# Fitting a nanobody to a MIP18 family-like domain

This site on the MIP18 family-like domain-containing protein posed a mixed chemical problem. Its helices presented a bulky tryptophan among small residues and acidic side chains, while an adjoining loop offered tyrosine and proline rings. A binder had to cover the nonpolar surfaces while accommodating the charges beside them.

Target sequence: MEQMQQVNPLLEYLKEVYDPELGVNIVDLGLVYEVQEEPERVSVRMTLTTPGCPLHDTILGAVKWVLQEHTDHKDVDVQLVWEPQWSPDMMSKEAKEMLGYF

Starting nanobody (VHH): DVQLQASGGGSVQAGGSLRLSCVASQNIANFNIFGWYRQVPGSQRERVALIIVDFPTYAGSVEGRFTISRDNAKNSIYLQMNNLKPEDSAVYYCRAGDSEDYWGQGTQVTVSS

Backbone model:
């Protein structure tokens, strides 16, 4: 089967959420580790660039808003994790170029 | 318990401008996520603007024409709508919060050609 089933529409929706300090969406930053729509909920496993970020609740709230809008208001469970630890290598090529990582 | 009241809708000819306002019952400095949505009868509600802290984003159909902003001194969130088109006619709703969401009642915008 050559058609990729890993084009996850939930990941495309999450590109609407931007980190307000960096001005880059959280998917291109490599912050979203897993997102899955289940029968009764949407589950997200994600991280942030720093553990002490004062905006973590804000970013997680925006994730919930966006996913609820695209999943007929399913309950959204966002799990903030610190393993694996985020690094700049997790960013997309586009995000690295925008932020000056080569 | 947060209440939002949206206002500023009305009738305008195409090319005109309107400014929508949304006044919160609590200090909006306590919230970091705000949005404006619109709905045409028979269609799904769509988000036209989102602001996270001070970083705004817009639906492609309104980018360059609409501006979301907030004024903490007036406890208000705004949507400035310029160069209005008939397809912008809808009921507009404001939304605020982070982990919990609060909605305003709608305000009607009607743009005649």
């Amino acid at each position: 089967m050559e058609q990729m089933q890993q084009v996850n529409p939930l990941l495309e929706y999450l590109k609407e959420v931007y980190d307000p300090e960096l001005g880059v969406n959280i998917v291109d930053l490599g912050l979203v580790y897993e997102v899955q729509e289940e029968p009764e909920r949407v589950s997200v496993r994600m991280t942030l660039t720093t553990p002490g970020c004062p905006l973590h609740d804000t970013i997680l709230g925006a994730v919930k808003w966006v996913l609820q809008e695209h999943t007929d208001h399913k309950d959204v469970d966002v799990q903030l994790v610190w393993e694996p630890q985020w690094s700049p290598d997790m960013m997309s090529k586009e995000a690295k170029e925008m932020l000056g990582y080569f | 318990d947060v209440q939002l009241q949206a206002s500023g809708g009305g009738s305008v000819q195409a090319g005109g401008s309107l400014r929508l306002s949304c006044v919160a019952s609590q200090n909006i400095a306590n919230f970091n996520i705000f949005g404006w949505y619109r709905q045409v009868p028979g269609s799904q509600r769509e988000r036209v603007a989102l602001i996270i802290v001070d970083f705004p984003t817009y639906a492609g159909s309104v980018e360059g024409r609409f501006t979301i902003s907030r004024d903490n001194a007036k406890n208000s969130i705004y949507l400035q709508m310029n160069n209005l088109k008939p397809e912008d006619s809808a009921v507009y709703y404001c939304r605020a919060g982070d982990s919990e969401d609060y909605w305003g009642q709608g305000t009607q915008v009607t743009v005649s050609s």

Structures and outcomes alike came from computing and comparing complexes, and nothing was measured. Numbering runs sequentially along each chain, without an antibody scheme.

At the start, the binder's CDR1 lay along the target helix from Thr58 to Trp65, CDR2 reached the target loop at Tyr18 and Pro20, and CDR3 met Trp65. Binder Tyr37, Arg47 and Arg95 engaged target Glu69, with Arg47 also pairing with target Glu16. Each round made one swap in the parent, the best binder design up to that point.

## Round 1: Asn32Ser

Asn32Ser in CDR1 improved predicted binding and was carried forward. Like asparagine, serine hydrogen-bonded to target Thr58 and rested against it. Elsewhere, binder Arg47 settled against target Glu69, and binder Val53 left target Leu55. A smaller side chain may have fitted the helix more easily, although the contacts offered no clear explanation.

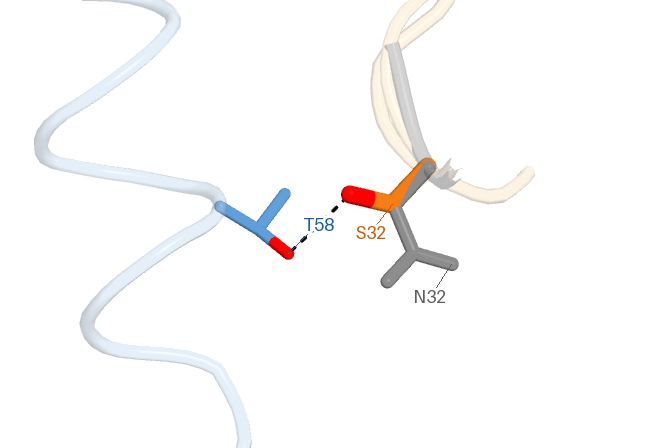
Asn32Ser beside target Thr58, with the old side chain in gray, the new one in orange and the target in blue. Each close-up shows one of several predicted models, with close polar atoms joined by dashes; the description keeps to bonds found in a majority of the models.

## Round 2: Phe55Glu

With Phe55Glu in CDR2, the modelled interaction got much weaker, and the parent stayed. Phenylalanine had covered target Tyr18, Pro20 and Gly23, whereas glutamate found no lasting partner. Binder Ile52 and Thr57 also lost touch with that loop. A carboxylate was probably a poor substitute for a flat, nonpolar ring against the tyrosine and proline.

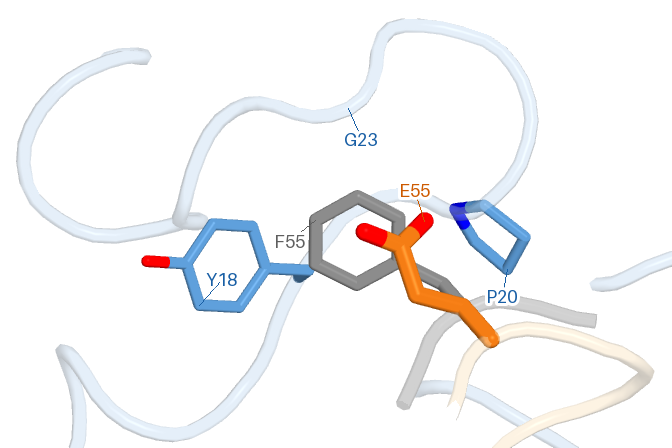
Phe55Glu with target Tyr18, Pro20 and Gly23.

## Round 3: Leu50Phe

Leu50Phe in CDR2 left predicted binding essentially unchanged and was not kept. Leucine had touched target Trp65, and phenylalanine extended this to Ala62 and Val66. The wider coverage brought no benefit, perhaps because fitting a rigid ring carried an offsetting cost.

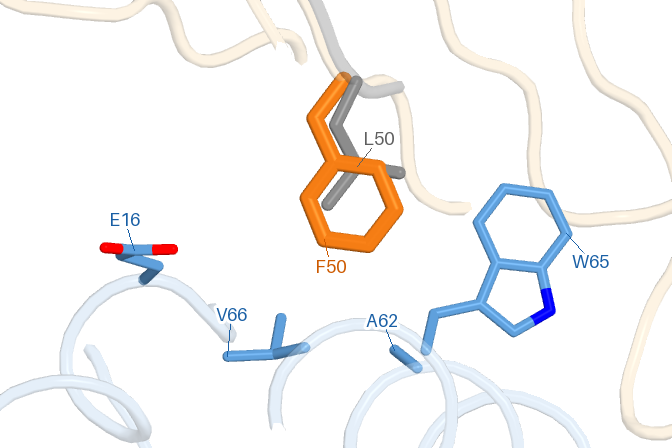
Leu50Phe with target Glu16, Ala62, Trp65 and Val66.

## Round 4: Ile52Gln

Ile52Gln in CDR2 gave a better predicted binder, which became the parent. Glutamine preserved the packing against target Pro20 and Ala62, reached Thr58 and hydrogen-bonded to the backbone of Tyr18. Its amide apparently suited a spot where the target loop exposed polar main-chain atoms.

Binder Ser32 now touched target Asp57 and bonded to Thr58 through its own backbone instead of its side chain. Binder Arg95 gained a hydrogen bond to target Gln68, while binder Val53 left target Pro20.

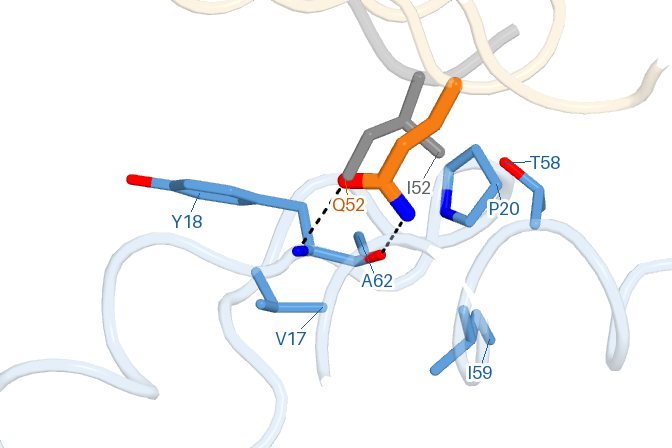
Ile52Gln among target Val17, Tyr18, Pro20, Thr58, Ile59 and Ala62.

## Round 5: Gln52Phe

Gln52Phe was expected to reduce affinity, so glutamine remained. The ring lay against target Val17, Tyr18, Thr58 and Ala62 but gave up Pro20 and the bond to the Tyr18 backbone. Binder Ser32 came away from target Asp57 and Thr58, although binder Thr57 reached target Glu16. The missing amide and the shifted pose probably both contributed.

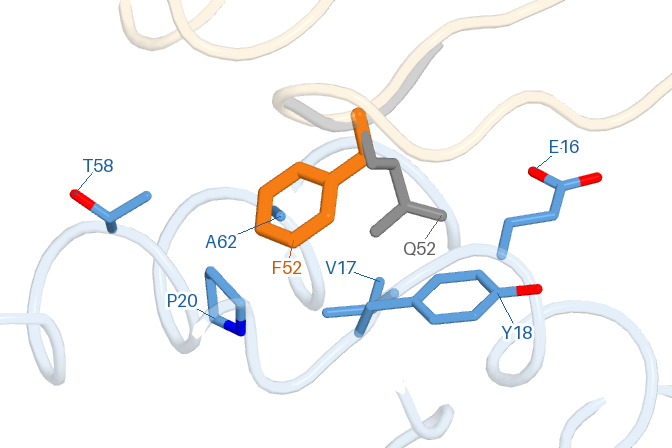
Gln52Phe near target Glu16, Val17, Tyr18, Pro20, Thr58 and Ala62, with the old binder laid onto the new pose.

## Round 6: Gly97Ser

After Gly97Ser in CDR3, the design was about as likely to bind, by the model, and the parent was retained. Glycine had only grazed target Trp65, whereas serine leaned on it and formed a hydrogen bond. Binder Asp101 lost its contact with the same tryptophan, so gain and loss may have cancelled.

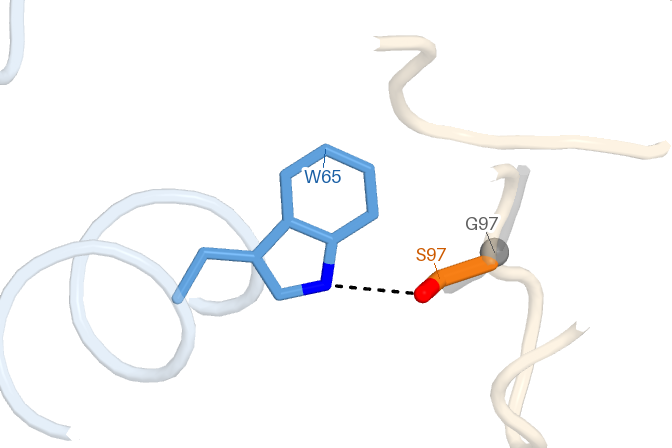
Gly97Ser beside target Trp65.

## Round 7: Leu50Met

Leu50Met strengthened the modelled interaction and joined Ser32 and Gln52 in the parent. Methionine kept leucine's contact with target Trp65 and added Ala62. Binder Gln52 gained a hydrogen bond to the target Thr58 backbone, while binder Asp101 stopped packing against Trp65. Phenylalanine had also reached Ala62 without benefit, so the advantage plausibly lay in a flexible, unbranched chain that let its neighbours settle.

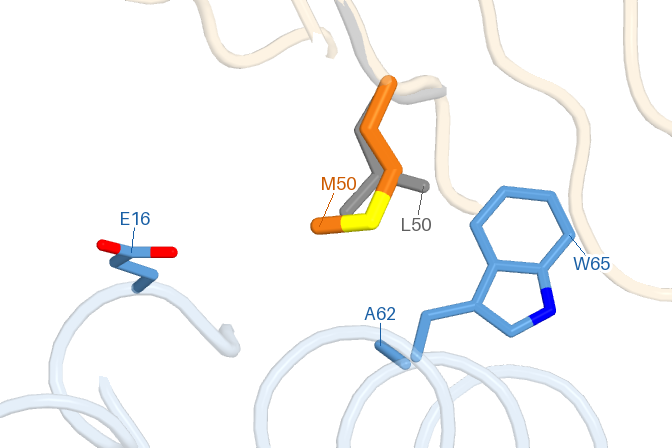
Leu50Met with target Glu16, Ala62 and Trp65.

## Round 8: Ser32Ala

Predicted binding was about the same with Ser32Ala, and serine stayed. In this parent, the serine hydroxyl bonded to the backbone of target Asp57. Alanine lost that bond but still nestled against Asp57 and Thr58 and kept its own backbone bond to Thr58. Small size and main-chain placement therefore seemed to matter more than the hydroxyl.

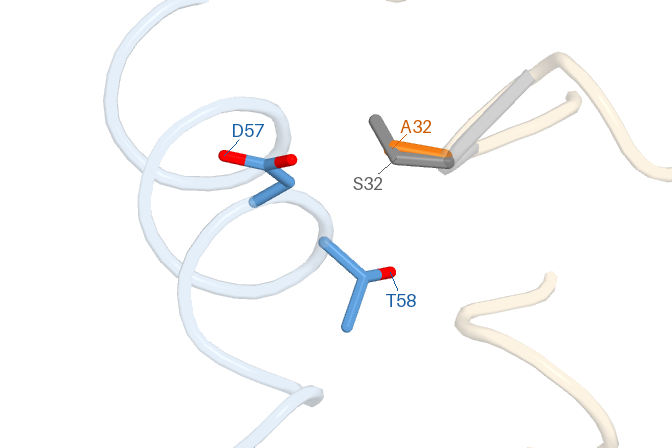
Ser32Ala beside target Asp57 and Thr58.

## Round 9: Ile33Phe

Ile33Phe in CDR1 made a far poorer predicted binder and was dropped. Isoleucine had sat against target Ala62 and Trp65. Phenylalanine kept Trp65 but exchanged Ala62 for Thr58 and Gly61. The compact branched chain probably fitted the hollow over the small alanine, where the ring could not seat itself.

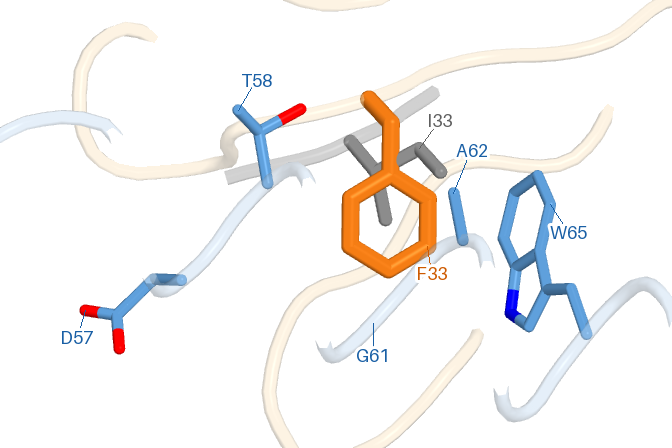
Ile33Phe with target Asp57, Thr58, Gly61, Ala62 and Trp65.

## Round 10: Gln52Ile

Gln52Ile, a return to the starting residue, reduced predicted binding and was not adopted. Isoleucine touched target Val17, Pro20 and Ala62 but could not bond to the backbones of Tyr18 and Thr58. Binder Met50 lost target Ala62, binder Ser32 reverted to its earlier contacts, and binder Ile33 spread onto target Thr58 and Gly61. Together with the phenylalanine result, this suggested that nonpolar packing could not replace the amide linking the target's loop and helix.

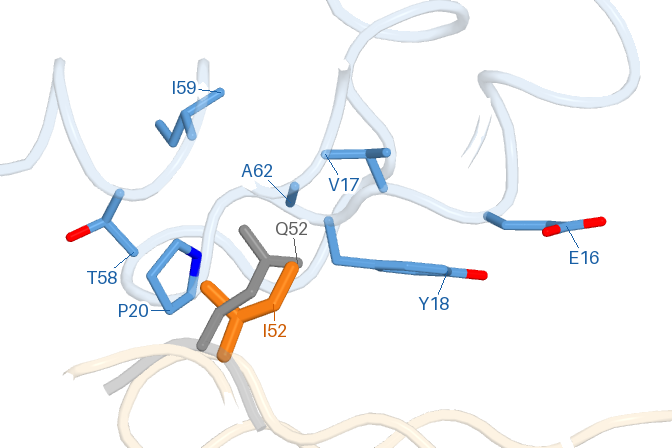
Gln52Ile among target Glu16, Val17, Tyr18, Pro20, Thr58, Ile59 and Ala62.

## Round 11: Gly35Ser

Gly35Ser in CDR1 made the design less likely to bind, by the model, and glycine was kept. Serine pressed against target Trp65, which glycine had scarcely reached. Binder Asp101 regained its packing there, but binder Met50 lost its own. Even a small side chain seemed to compete with methionine for room around the indole ring.

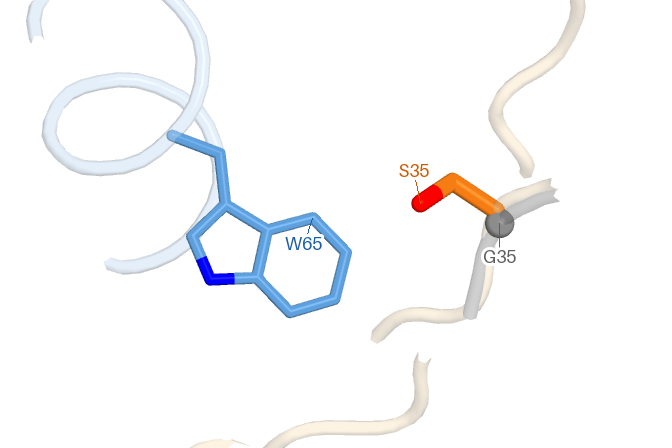
Gly35Ser beside target Trp65.

## Round 12: Thr57Phe

The modelled interaction got weaker with Thr57Phe in CDR2, leaving the parent in place. Phenylalanine maintained threonine's contact with target Tyr18 and added Glu16, while binder Gln52 lost its bond to the target Thr58 backbone. A bulky ring beside an acidic residue may have offered too little to repay that disturbance.

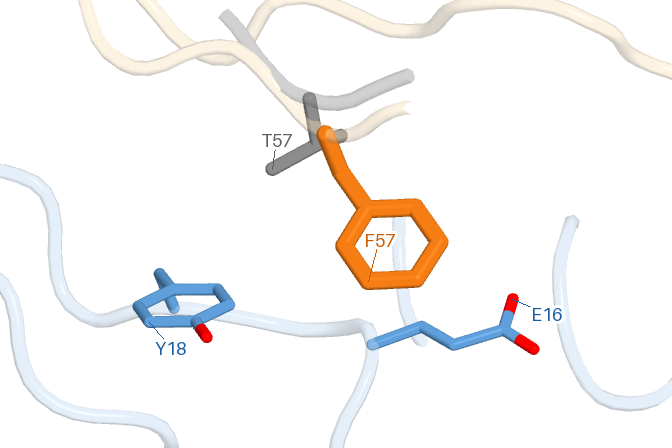
Thr57Phe with target Glu16 and Tyr18.

## Round 13: Gly35Glu

Gly35Glu was expected to reduce affinity sharply and was discarded. The binder could not be placed reliably on the target, so no new contacts could be assigned. Glycine had sat at the edge of target Trp65, and forcing a long, charged side chain into that space was a plausible but unconfirmed cause.

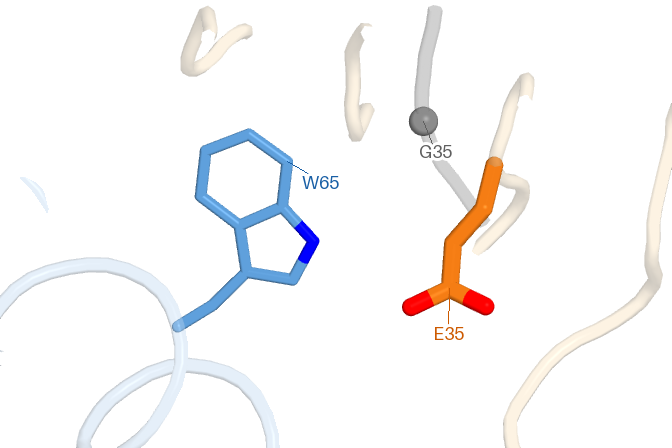
Gly35Glu with target Trp65.

## Round 14: Phe34Tyr

Phe34Tyr in CDR1 made no appreciable difference to predicted binding, and the parent stood. Both rings only brushed target Trp65. This side chain probably faced mostly away from the interface, leaving the added hydroxyl without a target partner.

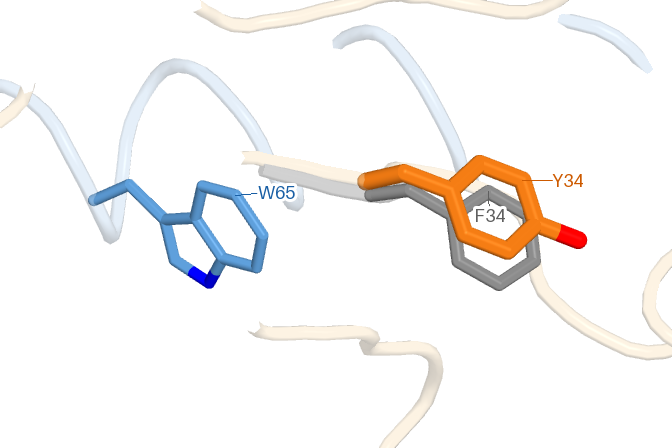
Phe34Tyr near target Trp65.

## Round 15: Gly35Trp

Gly35Trp greatly reduced predicted binding and was set aside. Unlike glycine, the new tryptophan packed against target Trp65 and hydrogen-bonded to Glu69. However, binder Ser32 lost its contact with target Asp57 and its backbone bond to Thr58, and binder Met50 left target Ala62. The large ring appeared to make its own contacts by levering the binder out of position.

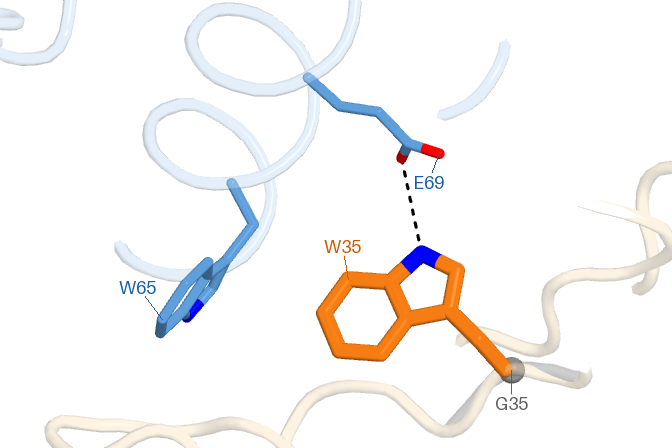
Gly35Trp with target Trp65 and Glu69, the old binder overlaid on the new pose.

## Round 16: Phe34Leu

Phe34Leu gave a comparable predicted binder and was not carried forward. Leucine, like phenylalanine, made only marginal contact with target Trp65. Binder Ile33 picked up target Gly61, and binder Gln52 lost its bond to the target Thr58 backbone. An aromatic ring seemed unnecessary here, and that bond also looked dispensable, so its loss alone was unlikely to explain the Thr57Phe result.

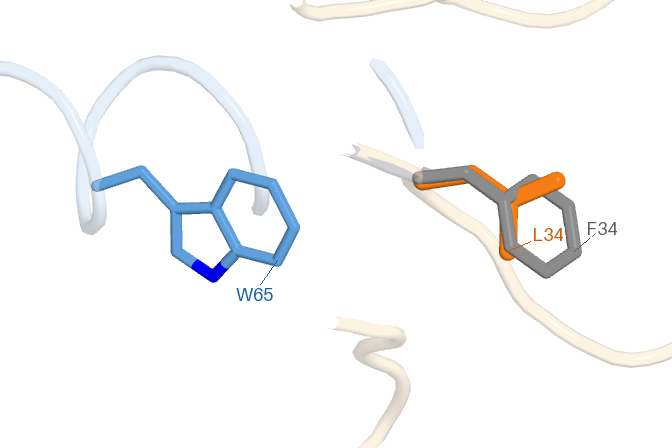
Phe34Leu near target Trp65.

## Round 17: Arg95Leu

With Arg95Leu in CDR3, the design was far less likely to bind, by the model, and arginine was retained. Arginine had lain against target Trp65, hydrogen-bonded to Gln68 and formed a salt bridge with Glu69. The leucine variant yielded no trustworthy arrangement of the complex. Leucine lacked both the reach and the charge, which presumably removed an anchor on the helix.

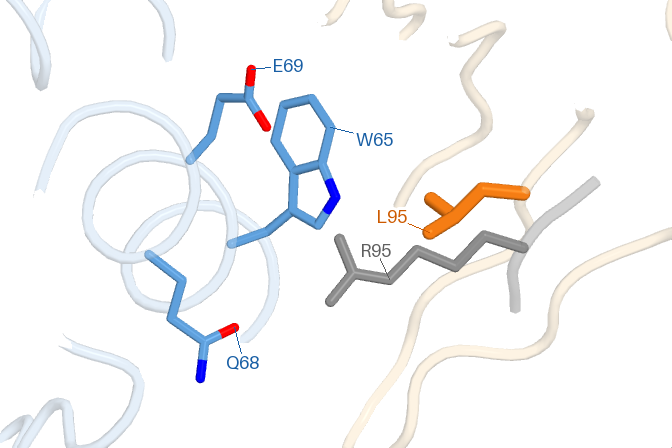
Arg95Leu with target Trp65, Gln68 and Glu69.

## The resulting design

The best design carried Asn32Ser/Leu50Met/Ile52Gln, a combination expected to enhance affinity greatly over the start, and its interface was predicted with confidence.

Final sequence: DVQLQASGGGSVQAGGSLRLSCVASQNIANFSIFGWYRQVPGSQRERVAMIQVDFPTYAGSVEGRFTISRDNAKNSIYLQMNNLKPEDSAVYYCRAGDSEDYWGQGTQVTVSS

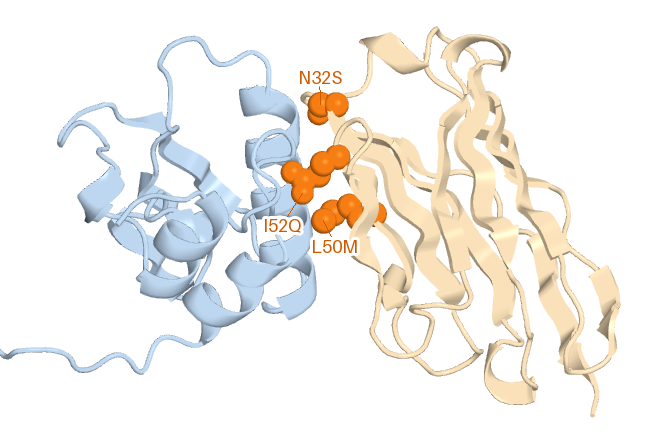
The whole final complex, with the target in pale blue, the binder in pale orange and the side chains that differ from the start as orange spheres.

## What this target wanted from a binder

Along the target helix, the predictions favored a small residue at binder position 32, compact Ile33 and flexible Met50, the last two covering target Ala62 and Trp65. Toward the target loop, they favored an amide at binder position 52 to bond with exposed backbone, and aromatic Phe55 over target Tyr18 and Pro20. Long, positively charged Arg95 suited target Trp65, Gln68 and Glu69. Binder Tyr37 and Arg47 also met the target's acidic residues, but were never varied.

Binder positions 34 and 97 tolerated the swaps tried, without gain. The predictions disfavored phenylalanine at binder positions 33 and 57, nonpolar residues at 52, an acid at 55 and leucine at 95. They also favored keeping binder Gly35, where every side chain tried lowered predicted binding, probably because target Trp65 and its partners needed the space.